# Mutational trials of a minibinder against a putative HDIG domain

The target was the putative HDIG domain from *Ruminiclostridium cellobioparum*.

Target sequence: MNRAQALEELKLRLFDRHILFRSLVVEAIMEELAGYFNADTALWGLTGLLHDIDYEKTLDRPGLHGITGAEILENLDVDEAVVYSVRAHNDRNNIPRKRKMDKALYLSDFVADYIINYCSRHKPMVPETTAGAVLQQIRSGELHPDKFAELGIAQQEFVELALKAFEKVTEP

Starting binder sequence: KKSEAYQRFLNYFFSHDLRGLEEFEALLALYNELSPREQEASGAIMVGVTERLEELRAARRAQ

In silico complex, binder last:
């Protein structure tokens, strides 16, 4: 599946434009991280783009989120590495994150949400202020800081890459 | 470097639930006030908006 096909599949299933936008942000963060780790940029980007394909279908059944997404992607003949990362990204399913891509997706999902929530409250967006706010939210305990060390990247460096990706999506 | 028109566009997108025809038409109106360069750059925000607008307009006509 190429990116254009993946985007069409998302538009068929994600009707909330904010969720579709967040999928594009996570795609961009995963692409920056692939560059950082000298990994497959297209594969990592596709993983970020598709990770919430089941979001609206599983709103009232959060334990099925990720599992349902993985099933949809299997039926679309998506790469098994992408399918596994999507299956493993929801903590409720207790599926181990084994590869760097699995761990990167998990973190990118949280950090994208932190950035977007900050932008909803503080306009216009100021990158330095947003970085501080995201780091503070990481330290407040919802996302365990050891997860960044497990991936092999410092928290501040991750957040800087994520904001760079976000700017590519939102800036001329 | 962001123009006032672009800031209004972004602020609207981030602060509104885009659910109905009125919200999508308001977003499109703000988009149409952008420069061509700004319109090109706002692609991520506008993904699927045209398709959804056409669906909502068709549903309105069927009522």
């Amino acid at each position: 599946m190429n990116r254009a096909q993946a985007l069409e599949e998302l538009k068929l299933r994600l009707f909330d434009r904010h969720i579709l936008f967040r999928s594009l942000v996570v795609e961009a963060i995963m692409e920056e991280l692939a560059g950082y780790f000298n990994a497959d940029t297209a594969l990592w980007g596709l993983t970020g783009l598709l990770h919430d394909i089941d979001y609206e279908k599983t709103l009232d059944r959060p334990g099925l989120h990720g599992i349902t997404g993985a099933e949809i992607l299997e039926n679309l003949d998506v790469d098994e590495a992408v399918v596994y990362s999507v299956r493993a990204h929801n903590d409720r399913n207790n599926i181990p994150r084994k590869r760097k891509m699995d761990k990167a997706l998990y973190l990118s999902d949280f950090v994208a949400d932190y950035i977007i929530n900050y932008c909803s409250r503080h306009k216009p967006m100021v990158p330095e202020t947003t970085a501080g706010a995201v780091l503070q939210q990481i330290r407040s305990g919802e996302l365990h800081p050891d997860k960044f060390a497990e991936l092999g990247i410092a928290q501040q460096e991750f957040v800087e890459l994520a904001l760079k990706a976000f700017e590519k999506v939102t800036e001329p | 470097k962001k123009s006032e028109a672009y800031q209004r566009f972004l602020n609207y997108f981030f602060s509104h639930d885009l659910r109905g025809l009125e919200e999508f038409e308001a977003l499109l109106a703000l988009y149409n006030e952008l420069s061509p360069r700004e319109q090109e750059a706002s692609g991520a925000i506008m993904v699927g908006v045209t398709e959804r607008l056409e669906e909502l307009r068709a549903a309105r006509r069927a009522q």

All structures and outcomes described here were computational predictions, untested by experiment.

## 1. N11Q and G48Q

The binder mutations N11Q and G48Q ranked far worse than the starting design and were discarded. In helix 1, N11 had rested against target K123, while loop residue G48 had grazed target K11 and R17. The variant could not be placed reliably. Glycine allows backbone angles that other residues disfavor, so replacing it may have strained the loop, although neither mutation was tested alone.

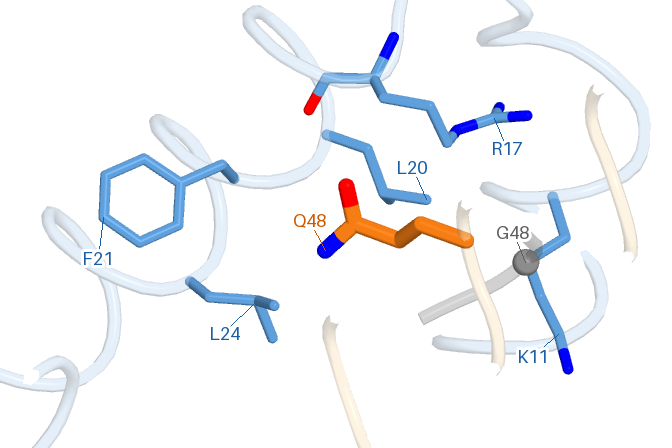
G48Q overlaid on the earlier pose near target K11 and R17, with the old side chain in gray, the new in orange and target residues in blue. Throughout, dashed lines are the polar contacts of just the one model drawn; the description keeps to bonds found in a majority of the models.

## 2. K2W and T50A

Combining K2W with T50A was predicted to be severely damaging, so the starting design was kept. Binder K2, in the N-terminal loop, had formed a salt bridge with target E171, whereas T50 in helix 4 had no persistent partner. Tryptophan cannot supply that charge pair, but without a dependable model of the complex the cause remained unclear.

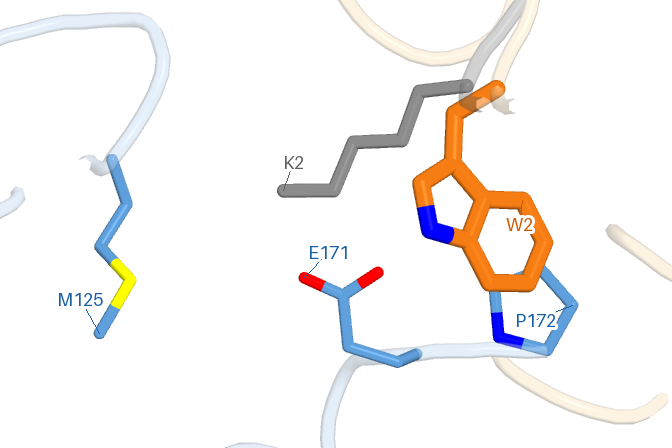
K2W superimposed on the earlier pose beside target M125, E171 and P172.

## 3. K2Y and I45F

The variant carrying K2Y and I45F ranked better and became the best design so far. Binder Y2 exchanged the salt bridge for packing against target P124 and P172. In helix 3, F45 retained the contact with target F21 and also reached T170. Aromatic rings suit proline and phenylalanine surfaces, so either mutation could have helped.

Elsewhere, binder N11 gained a hydrogen bond to target K123, and binder L18 met target H18. Binder F14 and V49 lost their packing against target C119 and R17, respectively.

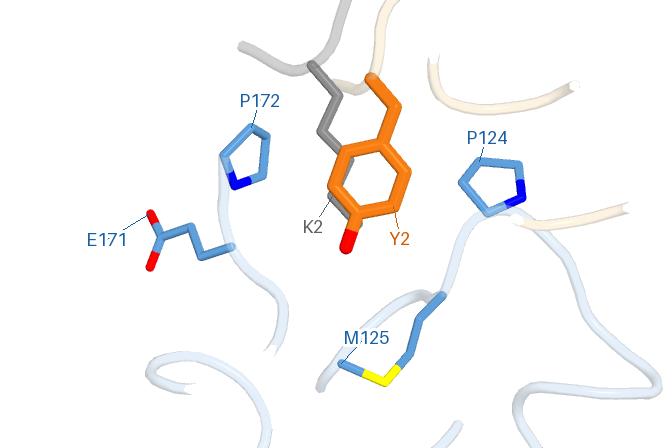
K2Y with target P124, M125, E171 and P172.

## 4. L18V and E38D

L18V with E38D ranked far below the best design so far and was dropped. Binder loop residue L18 had lain against target H18, and E38 in helix 3 had only brushed target P172. No reliable binding mode emerged. Both mutations shortened a side chain while preserving its character, suggesting that reach mattered, perhaps toward target H18.

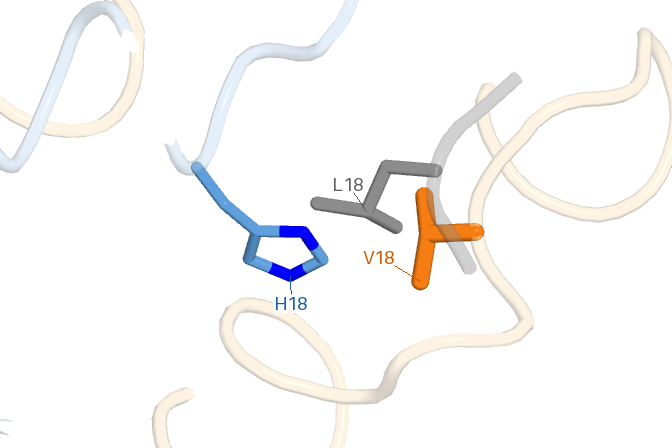
L18V overlaid on the earlier pose next to target H18.

## 5. S42A and A44P

The helix 3 mutations S42A and A44P were predicted to be damaging and were not retained. Position 42 had no lasting target contact in either form, while position 44 shifted from target F21 to V169. Binder Y2, F13 and V47 gained packing against target E171, R17 and K11, respectively, but V47 left target L24 and binder N11 lost its hydrogen bond to target K123. Proline lacks a backbone amide hydrogen and may have distorted the helix.

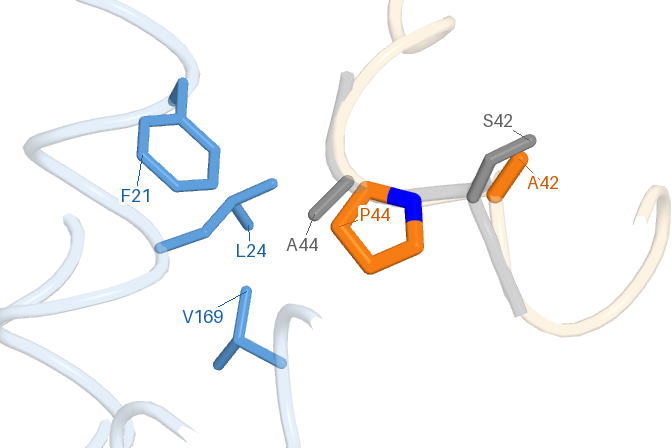
A44P and S42A with target F21, L24 and V169.

## 6. V49F and A58R

With V49F and A58R in helix 4, the binder ranked far better, and both mutations were carried forward. Their own contacts did not explain the gain: F49, like valine, only skimmed target R17, and position 58 had no stable partner before or after.

The effect may have been indirect. Binder F13 and L18 now packed against target R17, and binder V47 against target K11. Meanwhile, L18 left target H18, V47 left target L20, and binder N11 lost its hydrogen bond to target K123.

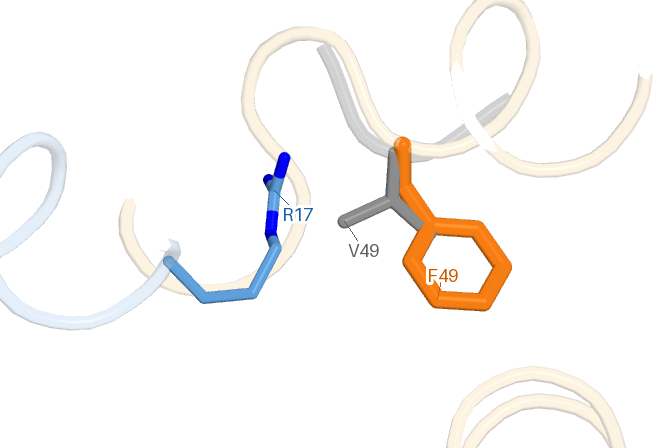
V49F beside target R17.

## 7. F14Y and E51I

F14Y and E51I together were predicted to be highly damaging and were rejected. In helix 1, F14 had nestled against target F21, S120 and P124, and in helix 4, E51 had formed a salt bridge with target K11. The variant had no trustworthy placement. Burial of the added hydroxyl, loss of the charge pair, or both could have been responsible.

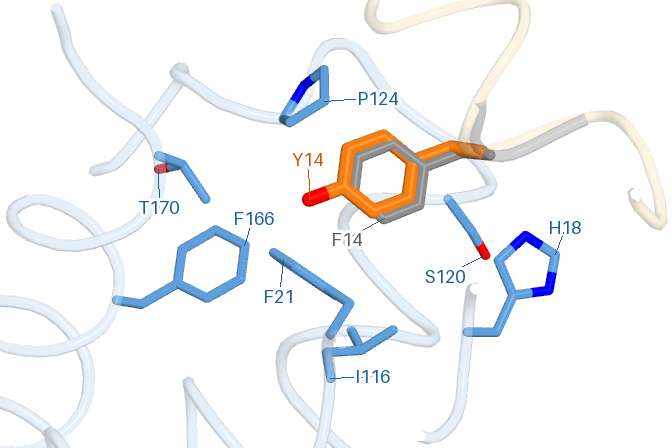
F14Y superimposed on the earlier pose among target F21, I116, S120 and P124.

## 8. A44S and V47I

Pairing A44S with V47I ranked worse, leaving the best design so far unchanged. Binder S44 stayed against target F21 and added a hydrogen bond to the target backbone at V169. Loop residue I47 preserved valine's packing against target K11 and its backbone hydrogen bond to target R17, and also reached target L24. However, binder E51 lost its salt bridge with target K11, which may have outweighed these additions.

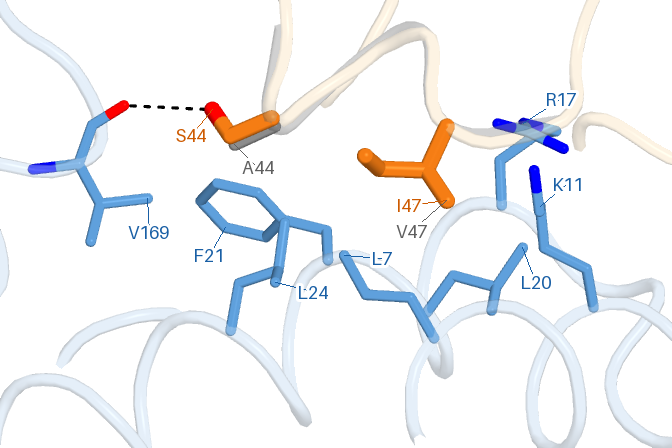
V47I and A44S with target K11, R17, F21, L24 and V169.

## 9. A41E and F45E

Introducing A41E and F45E into helix 3 gave a far worse ranking, and neither was kept. Binder A41 had touched target P172, and binder F45 had covered target F21 and T170. The complex could no longer be modelled with confidence, plausibly because carboxylates are costly to bury against a largely nonpolar surface.

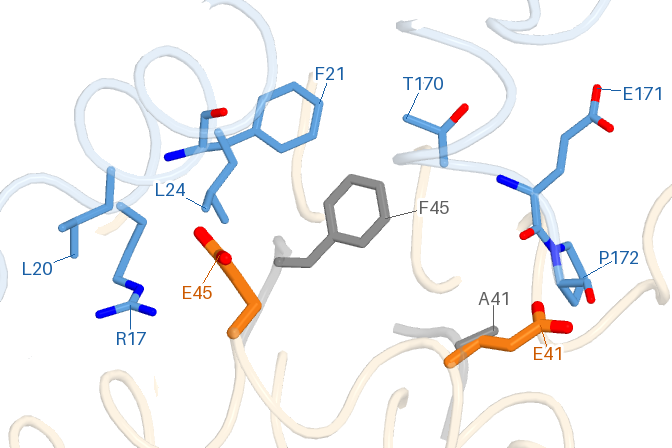
F45E and A41E overlaid on the earlier pose near target F21, T170 and P172.

## 10. F13V and E38G

F13V with E38G was predicted to be strongly damaging and was set aside. In helix 1, F13 had spanned target R17, H18 and F21, with a backbone hydrogen bond to H18. Binder E38 had by now settled against target P172. The variant's binding mode was uncertain. Valine probably could not cover the ring's footprint, and glycine may have loosened helix 3.

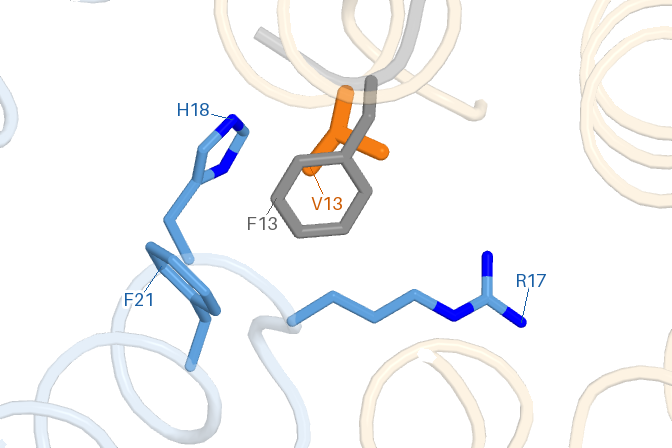
F13V with target R17, H18 and F21.

## 11. D17N and F49M

The D17N and F49M variant ranked worse and was not adopted. Before and after mutation, binder loop position 17 made only glancing contact with target H18, as did position 49 with target R17. Binder R37 gained packing against target P172 and a hydrogen bond to its backbone. These contacts did not account for the decline.

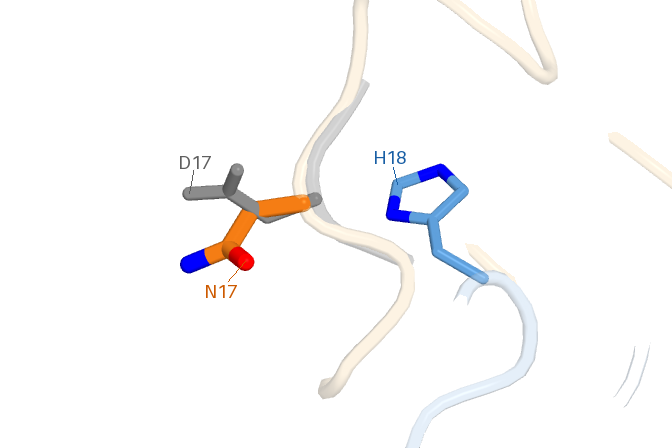
D17N beside target H18.

## 12. F13L and V47Y

F13L combined with V47Y ranked far worse and was discarded. Binder F13 had engaged target R17, H18 and F21, while binder V47 had contacted target K11 and R17. No convincing complex was obtained. Leucine may have been a poor substitute for the flat ring despite being hydrophobic, or tyrosine may have been too bulky for the loop's site.

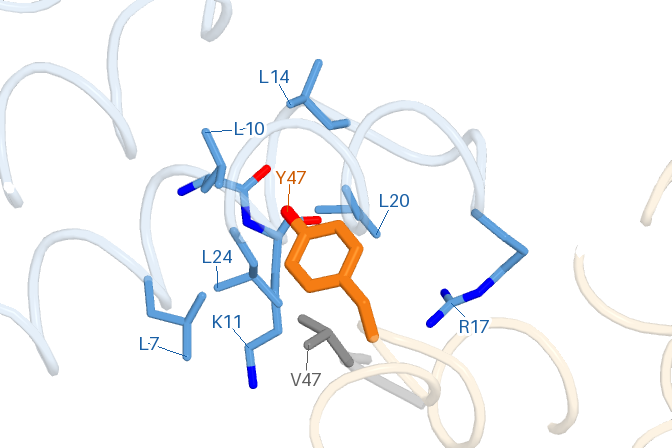
V47Y superimposed on the earlier pose among target L7, K11, R17 and L24.

## 13. Y6R and D17P

Y6R and D17P were jointly predicted to be advantageous and entered the best design so far. In helix 1, R6 preserved tyrosine's hydrogen bond to the backbone of target T170 but gave up its packing against target P172. Binder P17 lightly touched target D16 as well as H18. Binder L18 regained target H18 and binder V47 reached target L24, while binder Y2 left target P172.

Proline may have stiffened the loop in a useful shape, and arginine may have suited the acidic neighborhood of target E171. Their contributions were not separated.

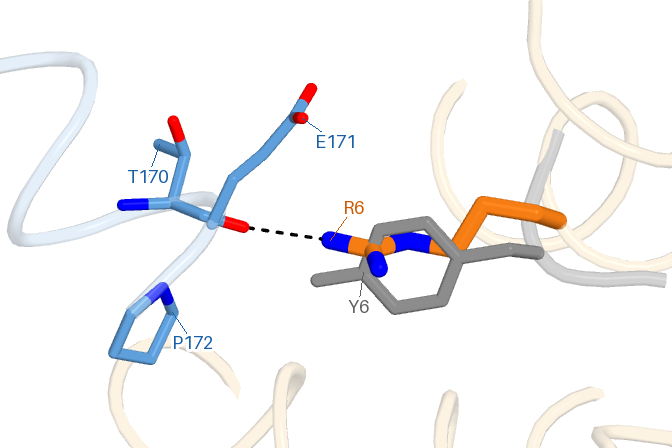
Y6R with target T170, E171 and P172.

## 14. Y2W and S42A

Y2W with S42A was predicted to be tolerated, ranking about level with the best design so far without replacing it. Binder Y2 had packed against and hydrogen-bonded to target E171. W2 kept a hydrogen bond there and leaned on target P124 and M125 instead, while position 42 still lacked a steady partner. This suggested that tryptophan at position 2 was not inherently unsuitable, although trial 2 had used a different background.

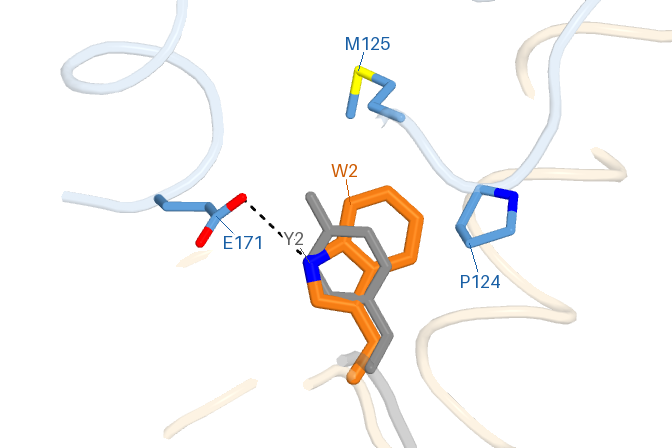
Y2W with target P124, M125 and E171.

## 15. L18Q and M46W

The binder bearing L18Q and M46W ranked far worse and was dropped. Its L18 had rested against target R17 and H18, whereas M46 in helix 3 had scarcely reached target R17. The variant lacked a reliable pose. A polar amide may have replaced leucine's packing poorly, in keeping with trial 4, but crowding by tryptophan was also possible.

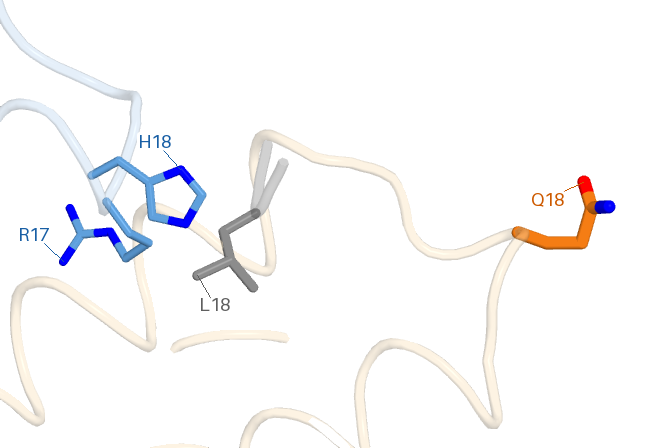
L18Q overlaid on the earlier pose near target R17 and H18.

## 16. N11K and F45E

N11K and F45E were predicted to be severely damaging as a pair and were not kept. Binder N11 had contacted target K123, and binder F45 had lain across target F21 and T170. No dependable placement was found. The outcome echoed trial 9, casting further suspicion on glutamate at position 45, although the new lysine could also have repelled target K123.

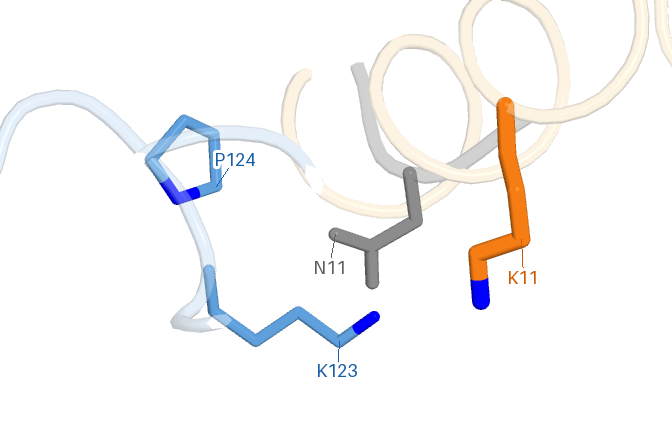
N11K superimposed on the earlier pose beside target K123 and P124.

## 17. S15D and R19A

S15D together with R19A ranked far worse and was rejected. In helix 1, S15 had only grazed target K123, but binder loop residue R19 had packed against target D16 and formed a salt bridge with it. The variant could not be positioned confidently. Removal of that charge pair was a plausible cause, though the added aspartate could not be excluded.

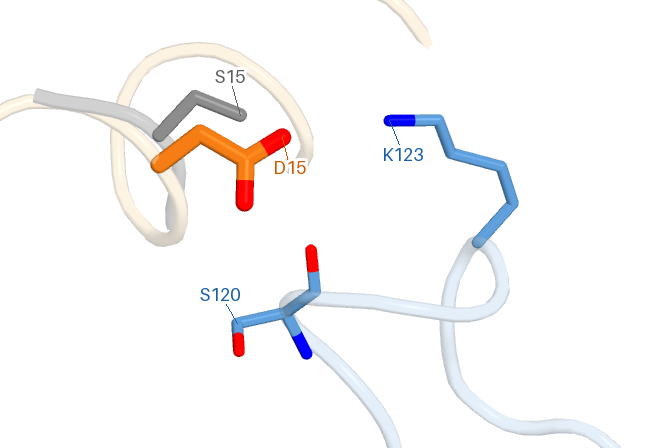
S15D overlaid on the earlier pose near target S120 and K123.

## 18. F14H and H16Q

F14H with H16Q was predicted to be highly damaging, and the best design so far stood. Binder F14 had fitted against target F21, I116 and S120, while binder loop residue H16 had hydrogen-bonded through its backbone to target H18. No credible binding mode resulted. Glutamine could in principle preserve a backbone bond, making the smaller, more polar ring at position 14 the likelier, though unproven, cause.

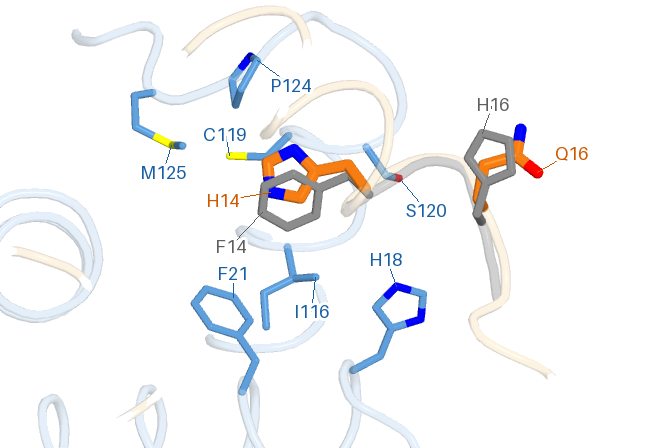
F14H and H16Q superimposed on the earlier pose among target H18, F21, I116 and S120.

## Final design

The best design overall came from trial 13 and carried K2Y, Y6R, D17P, I45F, V49F and A58R. It ranked far better than the starting design, and its interface was predicted with confidence.

Final binder sequence: KYSEARQRFLNYFFSHPLRGLEEFEALLALYNELSPREQEASGAFMVGFTERLEELRRARRAQ

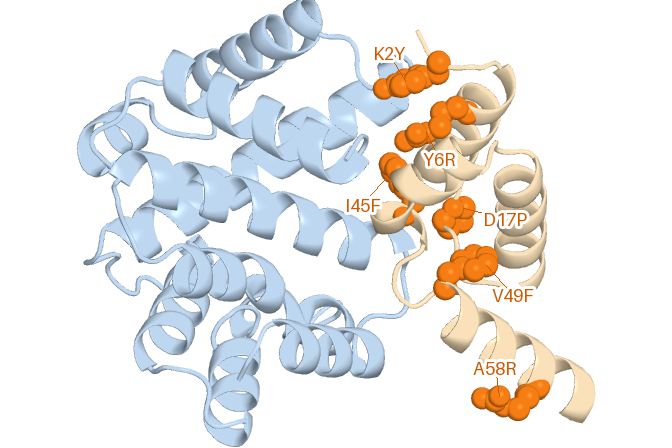
The whole final complex, with the target in pale blue, the binder in pale orange and side chains that differ from the start as orange spheres.

## What the predictions favored

Because mutations were made in pairs, preferences at single positions remained inferences. The predictions favored phenylalanines at binder positions 13, 14 and 45, clustered around target F21. Small nonpolar residues flanked them: binder A41 against target P172, A44 against target F21 and V169, and V47 against target L7, K11 and L24. Leucine at binder position 18 covered target R17 and H18.

Polar contacts surrounded this core. Binder R19 and E51 supplied opposite charges for target D16 and K11, respectively. The binder backbone hydrogen-bonded to target H18 at positions 13 and 16 and to target R17 at position 47, while binder R6 bonded to the backbone of target T170. Position 2 accepted tyrosine or tryptophan beside target E171. Binder P17, F49 and R58 accompanied gains despite little or no direct contact.

The predictions disfavored variants that made the phenylalanine cluster smaller or more polar, above all with glutamate at position 45. They also argued against shortening binder L18 or making it polar, removing the charges at positions 19 and 51, and placing larger residues at positions 41, 44, 47 and 48.